# Nanobody variants against a Patescibacteria hemerythrin-like protein

The target was a hemerythrin-like domain-containing protein from the Patescibacteria group, and the sequence used may cover only one domain of it. The site lay on a mostly helical face and its adjoining loops. The binder was a 116-residue nanobody (VHH).

Target sequence: MADLIFWSEKYNLGVEVIDTQHKKMIEIINVLYRSLQASPDKEVLRSTIQELIRYADMHFATEEKYFNEFEYAGREEHIREHEAYREKISKFSKAYYEDEVMLPFEMMDFLGEWWVRHILGEDREYVDCFHQNGLR

Starting nanobody: QLQLVESGGGLVQAGGSLRLSCTASGSFDSMGWFRQGPGKEREFVAVIFRRSGSNYYVDSVKGRFTISRDNAKNTLYLQMNSLKSEDTAVYYCAAINRDDPRKTYWGKGTRVTVSS

Computed backbone of the complex, before any changes:
Amino acid sequence: MADLIFWSEKYNLGVEVIDTQHKKMIEIINVLYRSLQASPDKEVLRSTIQELIRYADMHFATEEKYFNEFEYAGREEHIREHEAYREKISKFSKAYYEDEVMLPFEMMDFLGEWWVRHILGEDREYVDCFHQNGLR
Amino acid sequence: QLQLVESGGGLVQAGGSLRLSCTASGSFDSMGWFRQGPGKEREFVAVIFRRSGSNYYVDSVKGRFTISRDNAKNTLYLQMNSLKSEDTAVYYCAAINRDDPRKTYWGKGTRVTVSS
Repeated sequence: MADLIFWSEKYNLGVEVIDTQHKKMIEIINVLYRSLQASPDKEVLRSTIQELIRYADMHFATEEKYFNEFEYAGREEHIREHEAYREKISKFSKAYYEDEVMLPFEMMDFLGEWWVRHILGEDREYVDCFHQNGLR
Repeated sequence: QLQLVESGGGLVQAGGSLRLSCTASGSFDSMGWFRQGPGKEREFVAVIFRRSGSNYYVDSVKGRFTISRDNAKNTLYLQMNSLKSEDTAVYYCAAINRDDPRKTYWGKGTRVTVSS
């Protein structure tokens, strides 16, 4: 059974709490992906999307807490990236309707691209700051 | 303004092949094929993602159907091989626009009849 995002060591940033959350986030995305391939029950799909939203919010809150605690220089730009993601996901959630059968597929395409780019790009930028402040 | 036009349907004997085309008159993100058999609900057949390029199929068509997309021609294809009578349906092209993801756009459909 294919996953949308294949986890590998390249996703580990070297900050344990963040790496654990990133791995779980990718696992939730892959569960949603496999659900779409298996003629999804609408309620299972909705429940999985809700879990994805809740976990992402908790993960962003974790990062943003440390950005502020450690006075990370890039925090304003990084928080704007999180807000843009929240806005996009909110639009998907509000537009979800029984007649919008392509919406879950388009959401998956967005999630796959966004999370890989975010973890491998912008999240790497804060690692030195976190390490310098004792979060490993 | 945004339109999806299917073609390529017809009558074919079981075991035969058909290729469906869907030409889009606008920019779309993910595109896919759905079908509605006699007396049945519309069901998912296949999708191709714009960003990842991944293709996904309902289990009943895996290994027999191939979805593909020609971005230069703004055209979605469905190659259907080893057709079965159960594949008889009206086939619909569907797409979503990245700038307004609130609405799935549908073509009018193209009829495929598989005779034994």

One target helix presented the nonpolar M102, L103, F105 and M108 alongside the acidic E106, D109 and E113. Nearby on the target lay the loop residues E100 and V101, the helical stretch from K88 to A95, and the segment from Y33 to A38.

Every complex was modelled, so all contacts and binding outcomes are predictions rather than measurements. Numbering is sequential along each chain and follows no antibody scheme. All edits were made in the binder, and each design was built on and compared with the best one so far, called the baseline.

## The binder loops and the helical face

Design 1 was D29T+R51A. Binder D29 had rested against target E106, a like charge, while R51 had formed salt bridges with target E106 and D109, hydrogen-bonded to D109 through its backbone, and lain along D109, F110 and E113. The predicted binding verdict was neutral, and the start remained the baseline.

T29 only grazed target E106, A51 had no lasting contact, and binder R50 and S52 lost their backbone hydrogen bonds to target D109. Relief of the charge repulsion may have offset these losses, although the paired edits could not be judged separately.

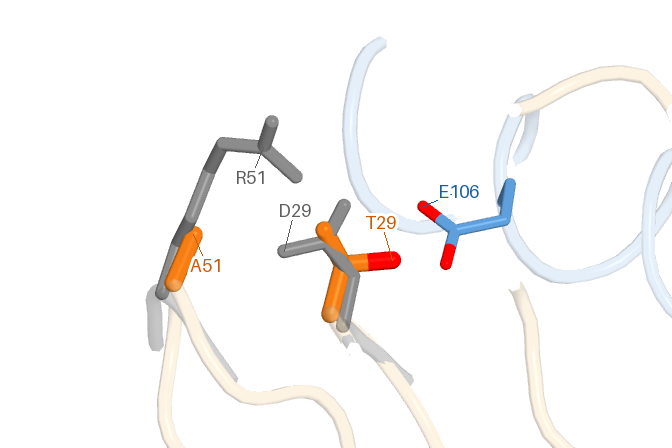
D29T+R51A near target E106, with the old binder laid onto the new pose, old side chains in gray, new ones in orange and target residues in blue. The close-ups each come from a single predicted structure, whose polar contacts are dashed; the description keeps to bonds found in a majority of the models.

Design 2 was M31I+R98L. Binder M31 had only brushed target M102, and R98 had made marginal contact with target K88 and E106. Introduced into this binder, the pair was a large improvement for predicted binding, and both edits were carried forward.

I31 stayed at the fringe of target M102, whereas L98 settled against target F92 and E106. Binder R50 gained a salt bridge to target E106, although P101 and R102 left target F92 and A95. Leucine plausibly suited the aromatic surface better than an arginine close to a lysine, but I31 may also have helped by shaping its loop.

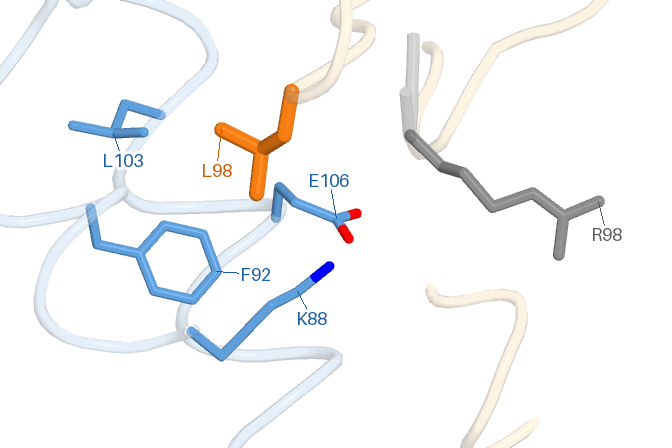
R98L beside target K88, F92, L103 and E106, with the old binder laid onto the new pose.

Design 3 was S52I+I96Y. Binder S52 had made a backbone hydrogen bond to target D109, and I96 had lain against target M102, L103 and E106. Against the target, this variant showed a large gain in predicted affinity and became the baseline, with the two earlier edits retained.

I52 kept the backbone bond and added packing against target L4, D109 and G112. Y96 covered target E100, M102 and L103, and binder E43 and V58 reached target A38. Both larger side chains probably buried more surface, though neither could be credited alone.

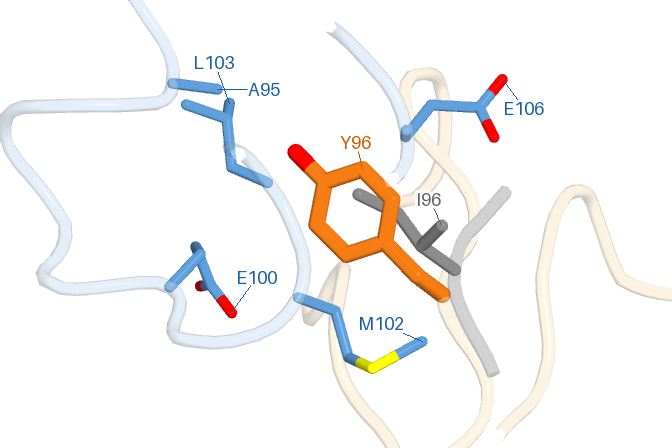
I96Y among target A95, E100, M102, L103 and E106.

Design 4 was R50Y+A94M. In the new baseline, binder R50 had formed salt bridges with target E106 and D109 and a backbone hydrogen bond to D109, while A94 had touched target M102. The computed verdict on binding was unfavorable, and neither edit was kept.

Y50 preserved only the backbone bond, and M94 reached target V101 as well as M102. The added nonpolar contact apparently did not repay the loss of charge pairing, although methionine may also have been too bulky for its place.

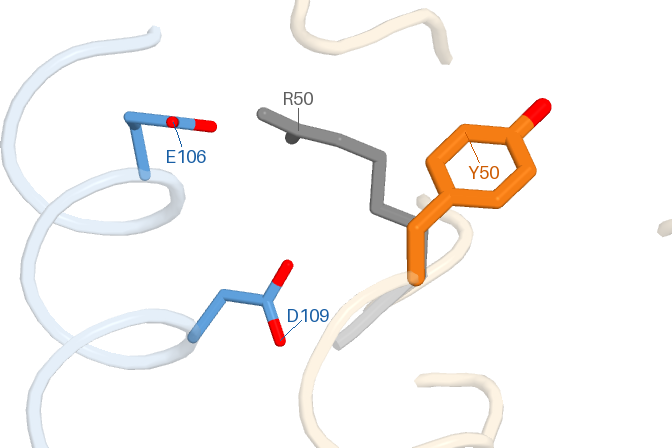
R50Y facing target E106 and D109.

## The surface around target F105 and its borders

Design 5 was F49I+L98Y. Binder F49 had spanned target Y33, F105, M108 and D109, and L98 had by now come to lie against target K88, K91 and F92. In this binder the pair was a large setback for predicted binding and was dropped.

I49 reached only target F105 and D109. Y98 turned toward target E106 and hydrogen-bonded to D109, while binder R50 lost its salt bridge to E106. Packing thinned at two places at once, and either could have accounted for the result.

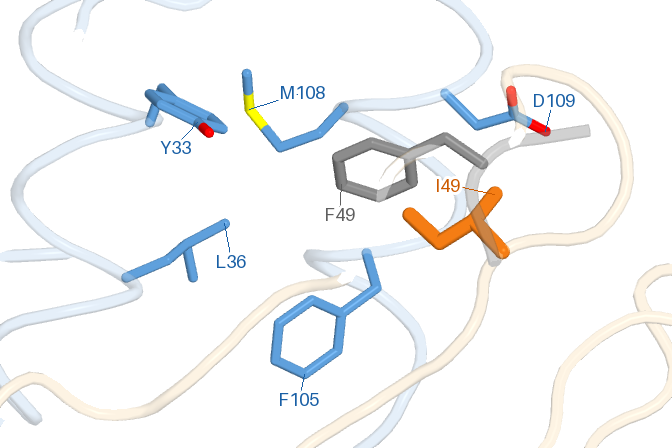
F49I against target Y33, L36, F105, M108 and D109.

Design 6 was Y56H+Y96V. Binder Y56 had nestled against target Y33, L36 and F105, with hydrogen bonds to Q37 and the Y33 backbone, and Y96 had covered target E100, M102 and L103. The variant showed essentially no change in modelled affinity, so the baseline stood.

H56 still touched and hydrogen-bonded to target Y33, and V96 held only target M102. New contacts from binder F44, F49 and I52 to target Q37, L4 and E113, respectively, may have compensated. Neither tyrosine appeared indispensable.

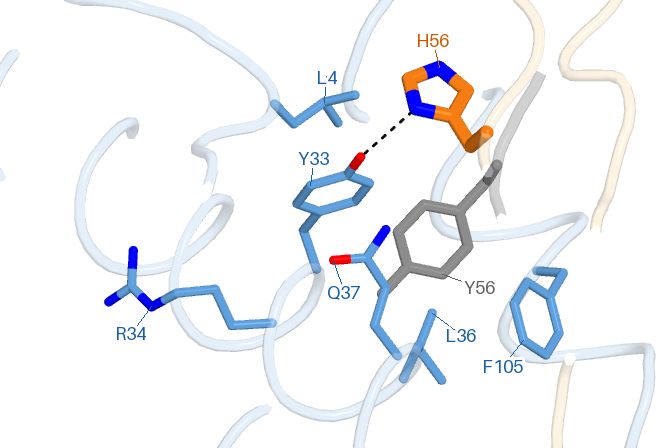
Y56H near target Y33, L36, Q37 and F105.

Design 7 was S30Y+L98F. Binder S30 had touched and hydrogen-bonded to target E106, and L98 had rested on target K88, K91 and F92. For this pair the predicted binding verdict was unfavorable, and the baseline was unchanged.

Y30 lay across target E106 and D109 and hydrogen-bonded to the latter, while F98 met target K91, F92, L103 and E106. Binder F49 lost target Y33. Both new rings found partners, so the contacts did not clearly explain the decline.

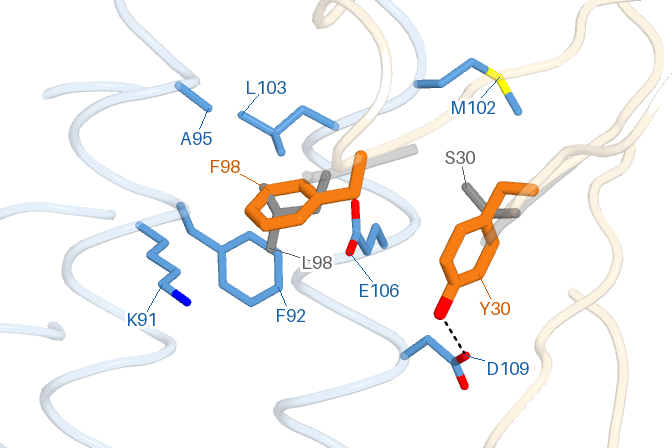
S30Y+L98F with target K91, F92, L103, E106 and D109.

## The acidic patch and the Y33 edge of the target

Design 8 was R50L+I52S. Binder R50 had paired with target E106 and D109, I52 had pressed against target L4, D109 and G112, and both had bonded to D109 through their backbones. Together the edits were a large setback for computed binding and were discarded.

L50 found no stable partner, and S52 offered just a hydrogen bond to target D109. Binder V47 also came away from target F105. Removing charge pairing and nonpolar packing from the same loop probably loosened its hold on the helix.

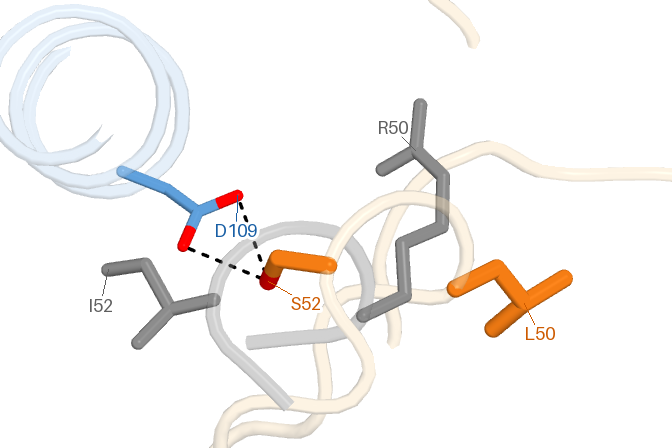
R50L+I52S around target D109, with the old binder laid onto the new pose.

Design 9 was D29Y+Y56L. Binder D29 had sat near the like-charged target E106, and Y56 had combined packing on target Y33, L36 and F105 with hydrogen bonds to Y33 and Q37. This variant showed a loss in predicted affinity and was not kept.

Y29 leaned on target E106, and L56 touched target Y33, L36, Q37 and F105 without hydrogen bonding. Binder R50 lost its salt bridge to target D109. Since the design with histidine at 56 had held level, a ring capable of hydrogen bonding may have mattered there, but the bulk of Y29 was another possible cause.

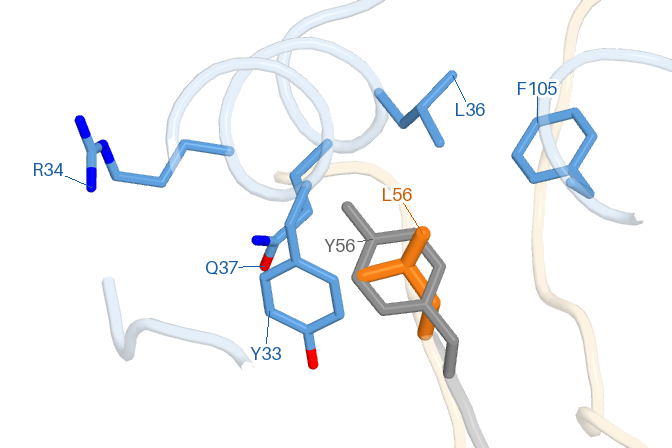
Y56L beside target Y33, R34, L36, Q37 and F105.

Design 10 was F49I+R51A. Binder F49 had covered target Y33, F105, M108 and D109, while R51 had bridged to target E106 and D109 and extended over F110 and E113. The modelled binding verdict was strongly unfavorable, leaving the baseline in place.

I49 contacted target F105, E106 and D109 but missed Y33 and M108, and A51 made no consistent contact. Binder R50 lost its backbone bond to target D109. R51A had been tolerated in design 1, which cast suspicion on F49I, although both the background and the partner edit differed.

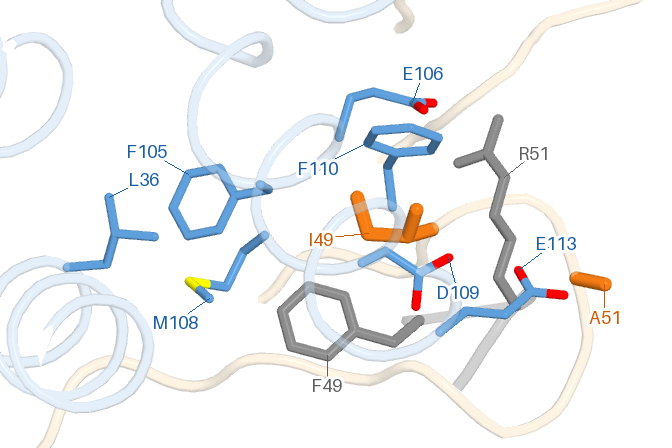
F49I+R51A with target F105, E106, M108, D109, F110 and E113.

Design 11 was R51E+K103Y. Binder R51 had paired with target E106 and D109 despite lying near the positive K88, and binder K103 had scarcely reached target E100. Placed in the baseline, these edits were a setback for predicted binding and were set aside.

E51 kept the backbone bond to target D109 but lost the salt bridges and brought a negative charge close to target E113. Binder Y103 gained a backbone hydrogen bond to target E100. Adding an acid to an already acidic patch was the likelier source of the penalty.

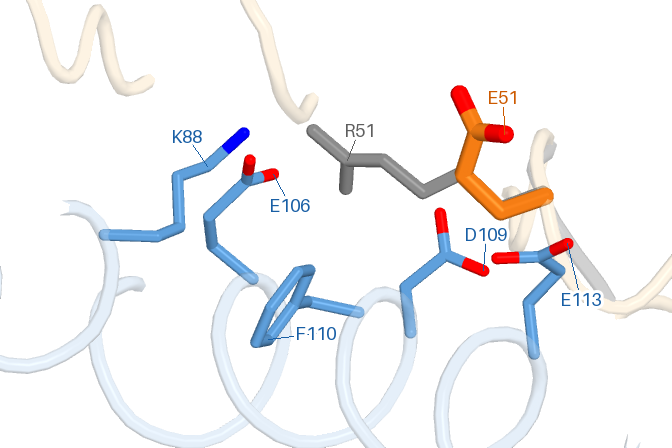
R51E among target K88, E106, D109, F110 and E113.

Design 12 was F49I+I52S. Binder F49 had lain across target Y33, F105, M108 and D109, and I52 against target L4, D109 and G112. The variant showed a loss in computed affinity, and neither edit was retained.

I49 again missed target Y33 and M108, and S52 hydrogen-bonded to target D109 without isoleucine's packing. Reduced nonpolar burial was a reasonable explanation. The contacts did not show why the loss was milder than in the earlier designs containing F49I.

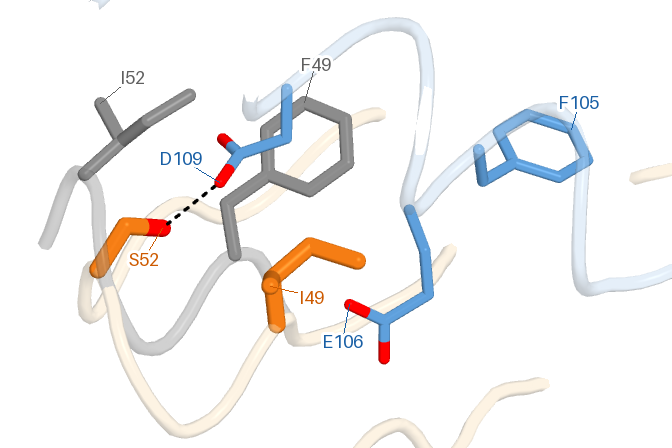
F49I+I52S near target F105, E106 and D109, with the old binder laid onto the new pose.

Design 13 was S30P+I52M. Binder S30 had hydrogen-bonded to target E106, and I52 had met target L4, D109 and G112. The predicted verdict for binding was neutral, so the baseline stayed.

P30 had no regular contact with the target. M52 preserved isoleucine's contacts, including the backbone bond to target D109, and extended to E113. This suggested that position 52 could accept another sizeable nonpolar side chain and that the serine's hydrogen bond was dispensable in this combination.

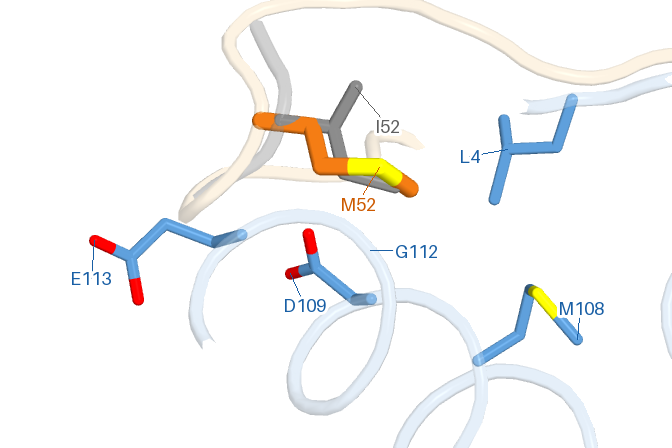
I52M against target L4, M108, D109, G112 and E113.

Design 14 was F49I+R51E. Binder F49 had reached from target Y33 to F105, M108 and D109, and R51 had formed salt bridges with target E106 and D109. In this binder the combination was a large setback for modelled binding and was dropped.

I49 once more lacked target Y33 and M108, and E51 held no steady contact. Binder R50 lost its backbone bond to target D109, and I52 left target L4. As in design 10, changing both positions seemed to unsettle the surrounding loop, here perhaps with charge repulsion as well.

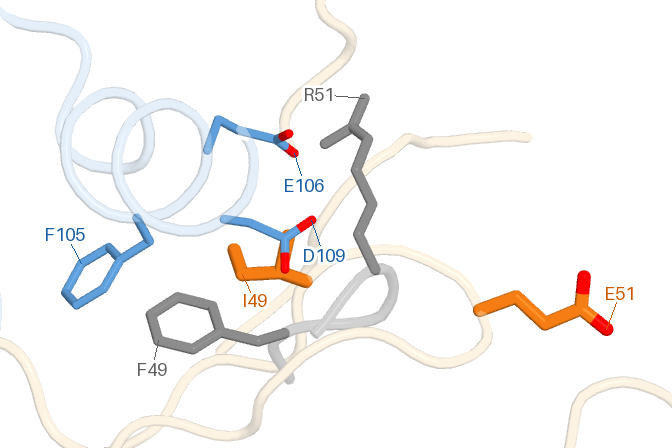
F49I+R51E near target F105, E106 and D109, with the old binder laid onto the new pose.

## The binder framework and adjoining loops

Design 15 was G32R+Y56W. Binder G32 had lightly touched target M102, and Y56 had fitted against target Y33, L36, Q37 and F105. This variant showed a large loss in predicted affinity and was discarded.

The binder could not be placed reliably on the target, so no new contacts could be assigned. Both edits added bulk, and a long, charged arginine may have fitted poorly beside the nonpolar target M102, but that remained conjecture.

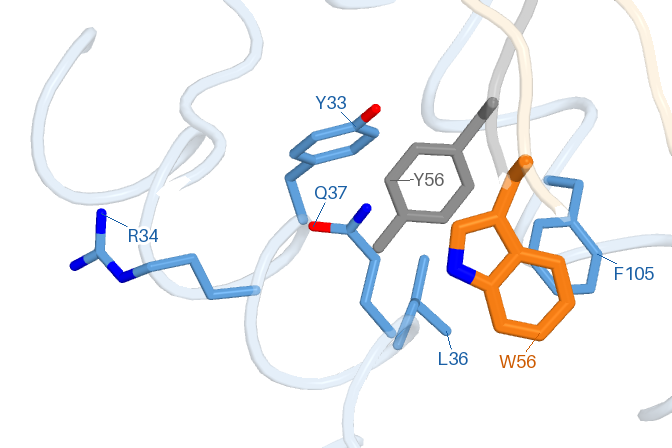
Y56W with target Y33, R34, L36, Q37 and F105.

Design 16 was I31V+V47E. Binder I31 had skimmed target M102, and V47 had rested on target F105. The computed binding verdict was strongly unfavorable, and the baseline held.

The binder adopted a different pose, in which E47 formed a salt bridge with target R54, outside the original site, and V31 had no persistent contact. Burying a carboxylate against target F105 would probably have been costly, which could explain the move, although V47E was not tested alone.

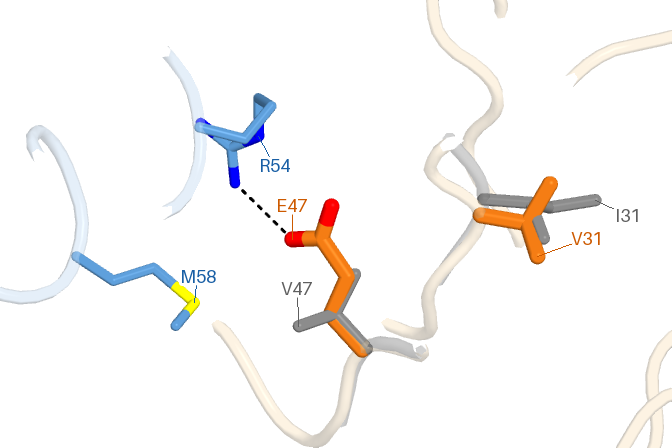
I31V+V47E with target R54 and M58, with the old binder laid onto the new pose.

Design 17 was R51N+K103V. Binder R51 had supplied salt bridges to target E106 and D109 and a backbone bond to D109, while binder K103 had only grazed target E100. Introduced together, the edits were a neutral change for predicted binding and were not adopted.

N51 kept the backbone bond, made a further hydrogen bond to target D109, and lay against D109 and E113. Binder V103 remained peripheral. A neutral polar side chain therefore seemed able to stand in for arginine at 51.

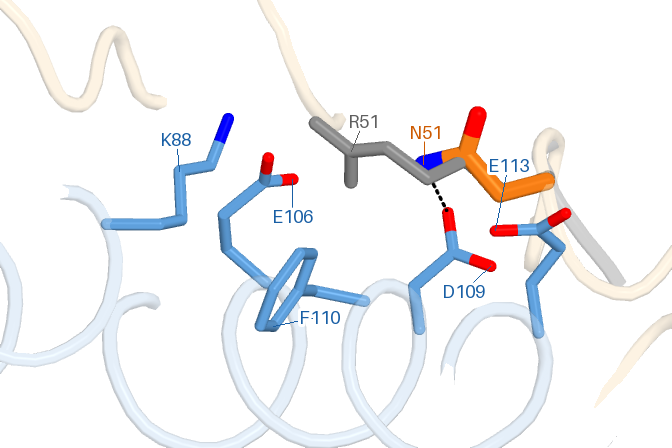
R51N among target K88, E106, D109, F110 and E113.

## The whole interface

The best design overall was design 3, carrying M31I+S52I+I96Y+R98L relative to the start. Its predicted binding was far better than that of the starting nanobody, and its interface was modelled with confidence.

Final nanobody: QLQLVESGGGLVQAGGSLRLSCTASGSFDSIGWFRQGPGKEREFVAVIFRRIGSNYYVDSVKGRFTISRDNAKNTLYLQMNSLKSEDTAVYYCAAYNLDDPRKTYWGKGTRVTVSS

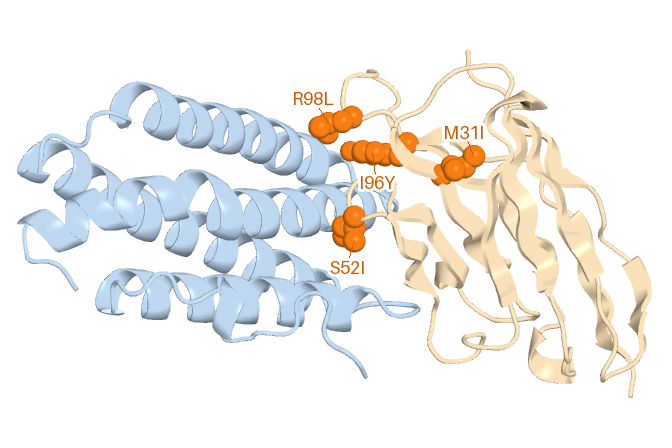
The whole final complex, with the target in pale blue, the binder in pale orange and the side chains that differ from the start as orange spheres.

The predictions favored a binder that covered the target's nonpolar surface while engaging the acids beside it, though paired edits made each positional preference an inference. Binder F34, F44, V47 and F49 gathered around target F105, and every design that replaced F49 with isoleucine fared worse. At the target's acidic patch, the predictions favored arginine at binder position 50, arginine or asparagine at 51, and isoleucine or methionine at 52, with all three backbones bonded to target D109.

Toward the edges, they favored leucine at binder position 98 against target F92, and tyrosine or histidine at 56 against target Y33. Tyrosine or valine served at 96 over target M102, and binder positions 30 and 103 tolerated some change. The edits to avoid, on these predictions, were an acid at 47 or 51, loss of the ring at 49 or the charge at 50, serine at 52, an aromatic ring at 98, and added bulk at 32 and 56 together.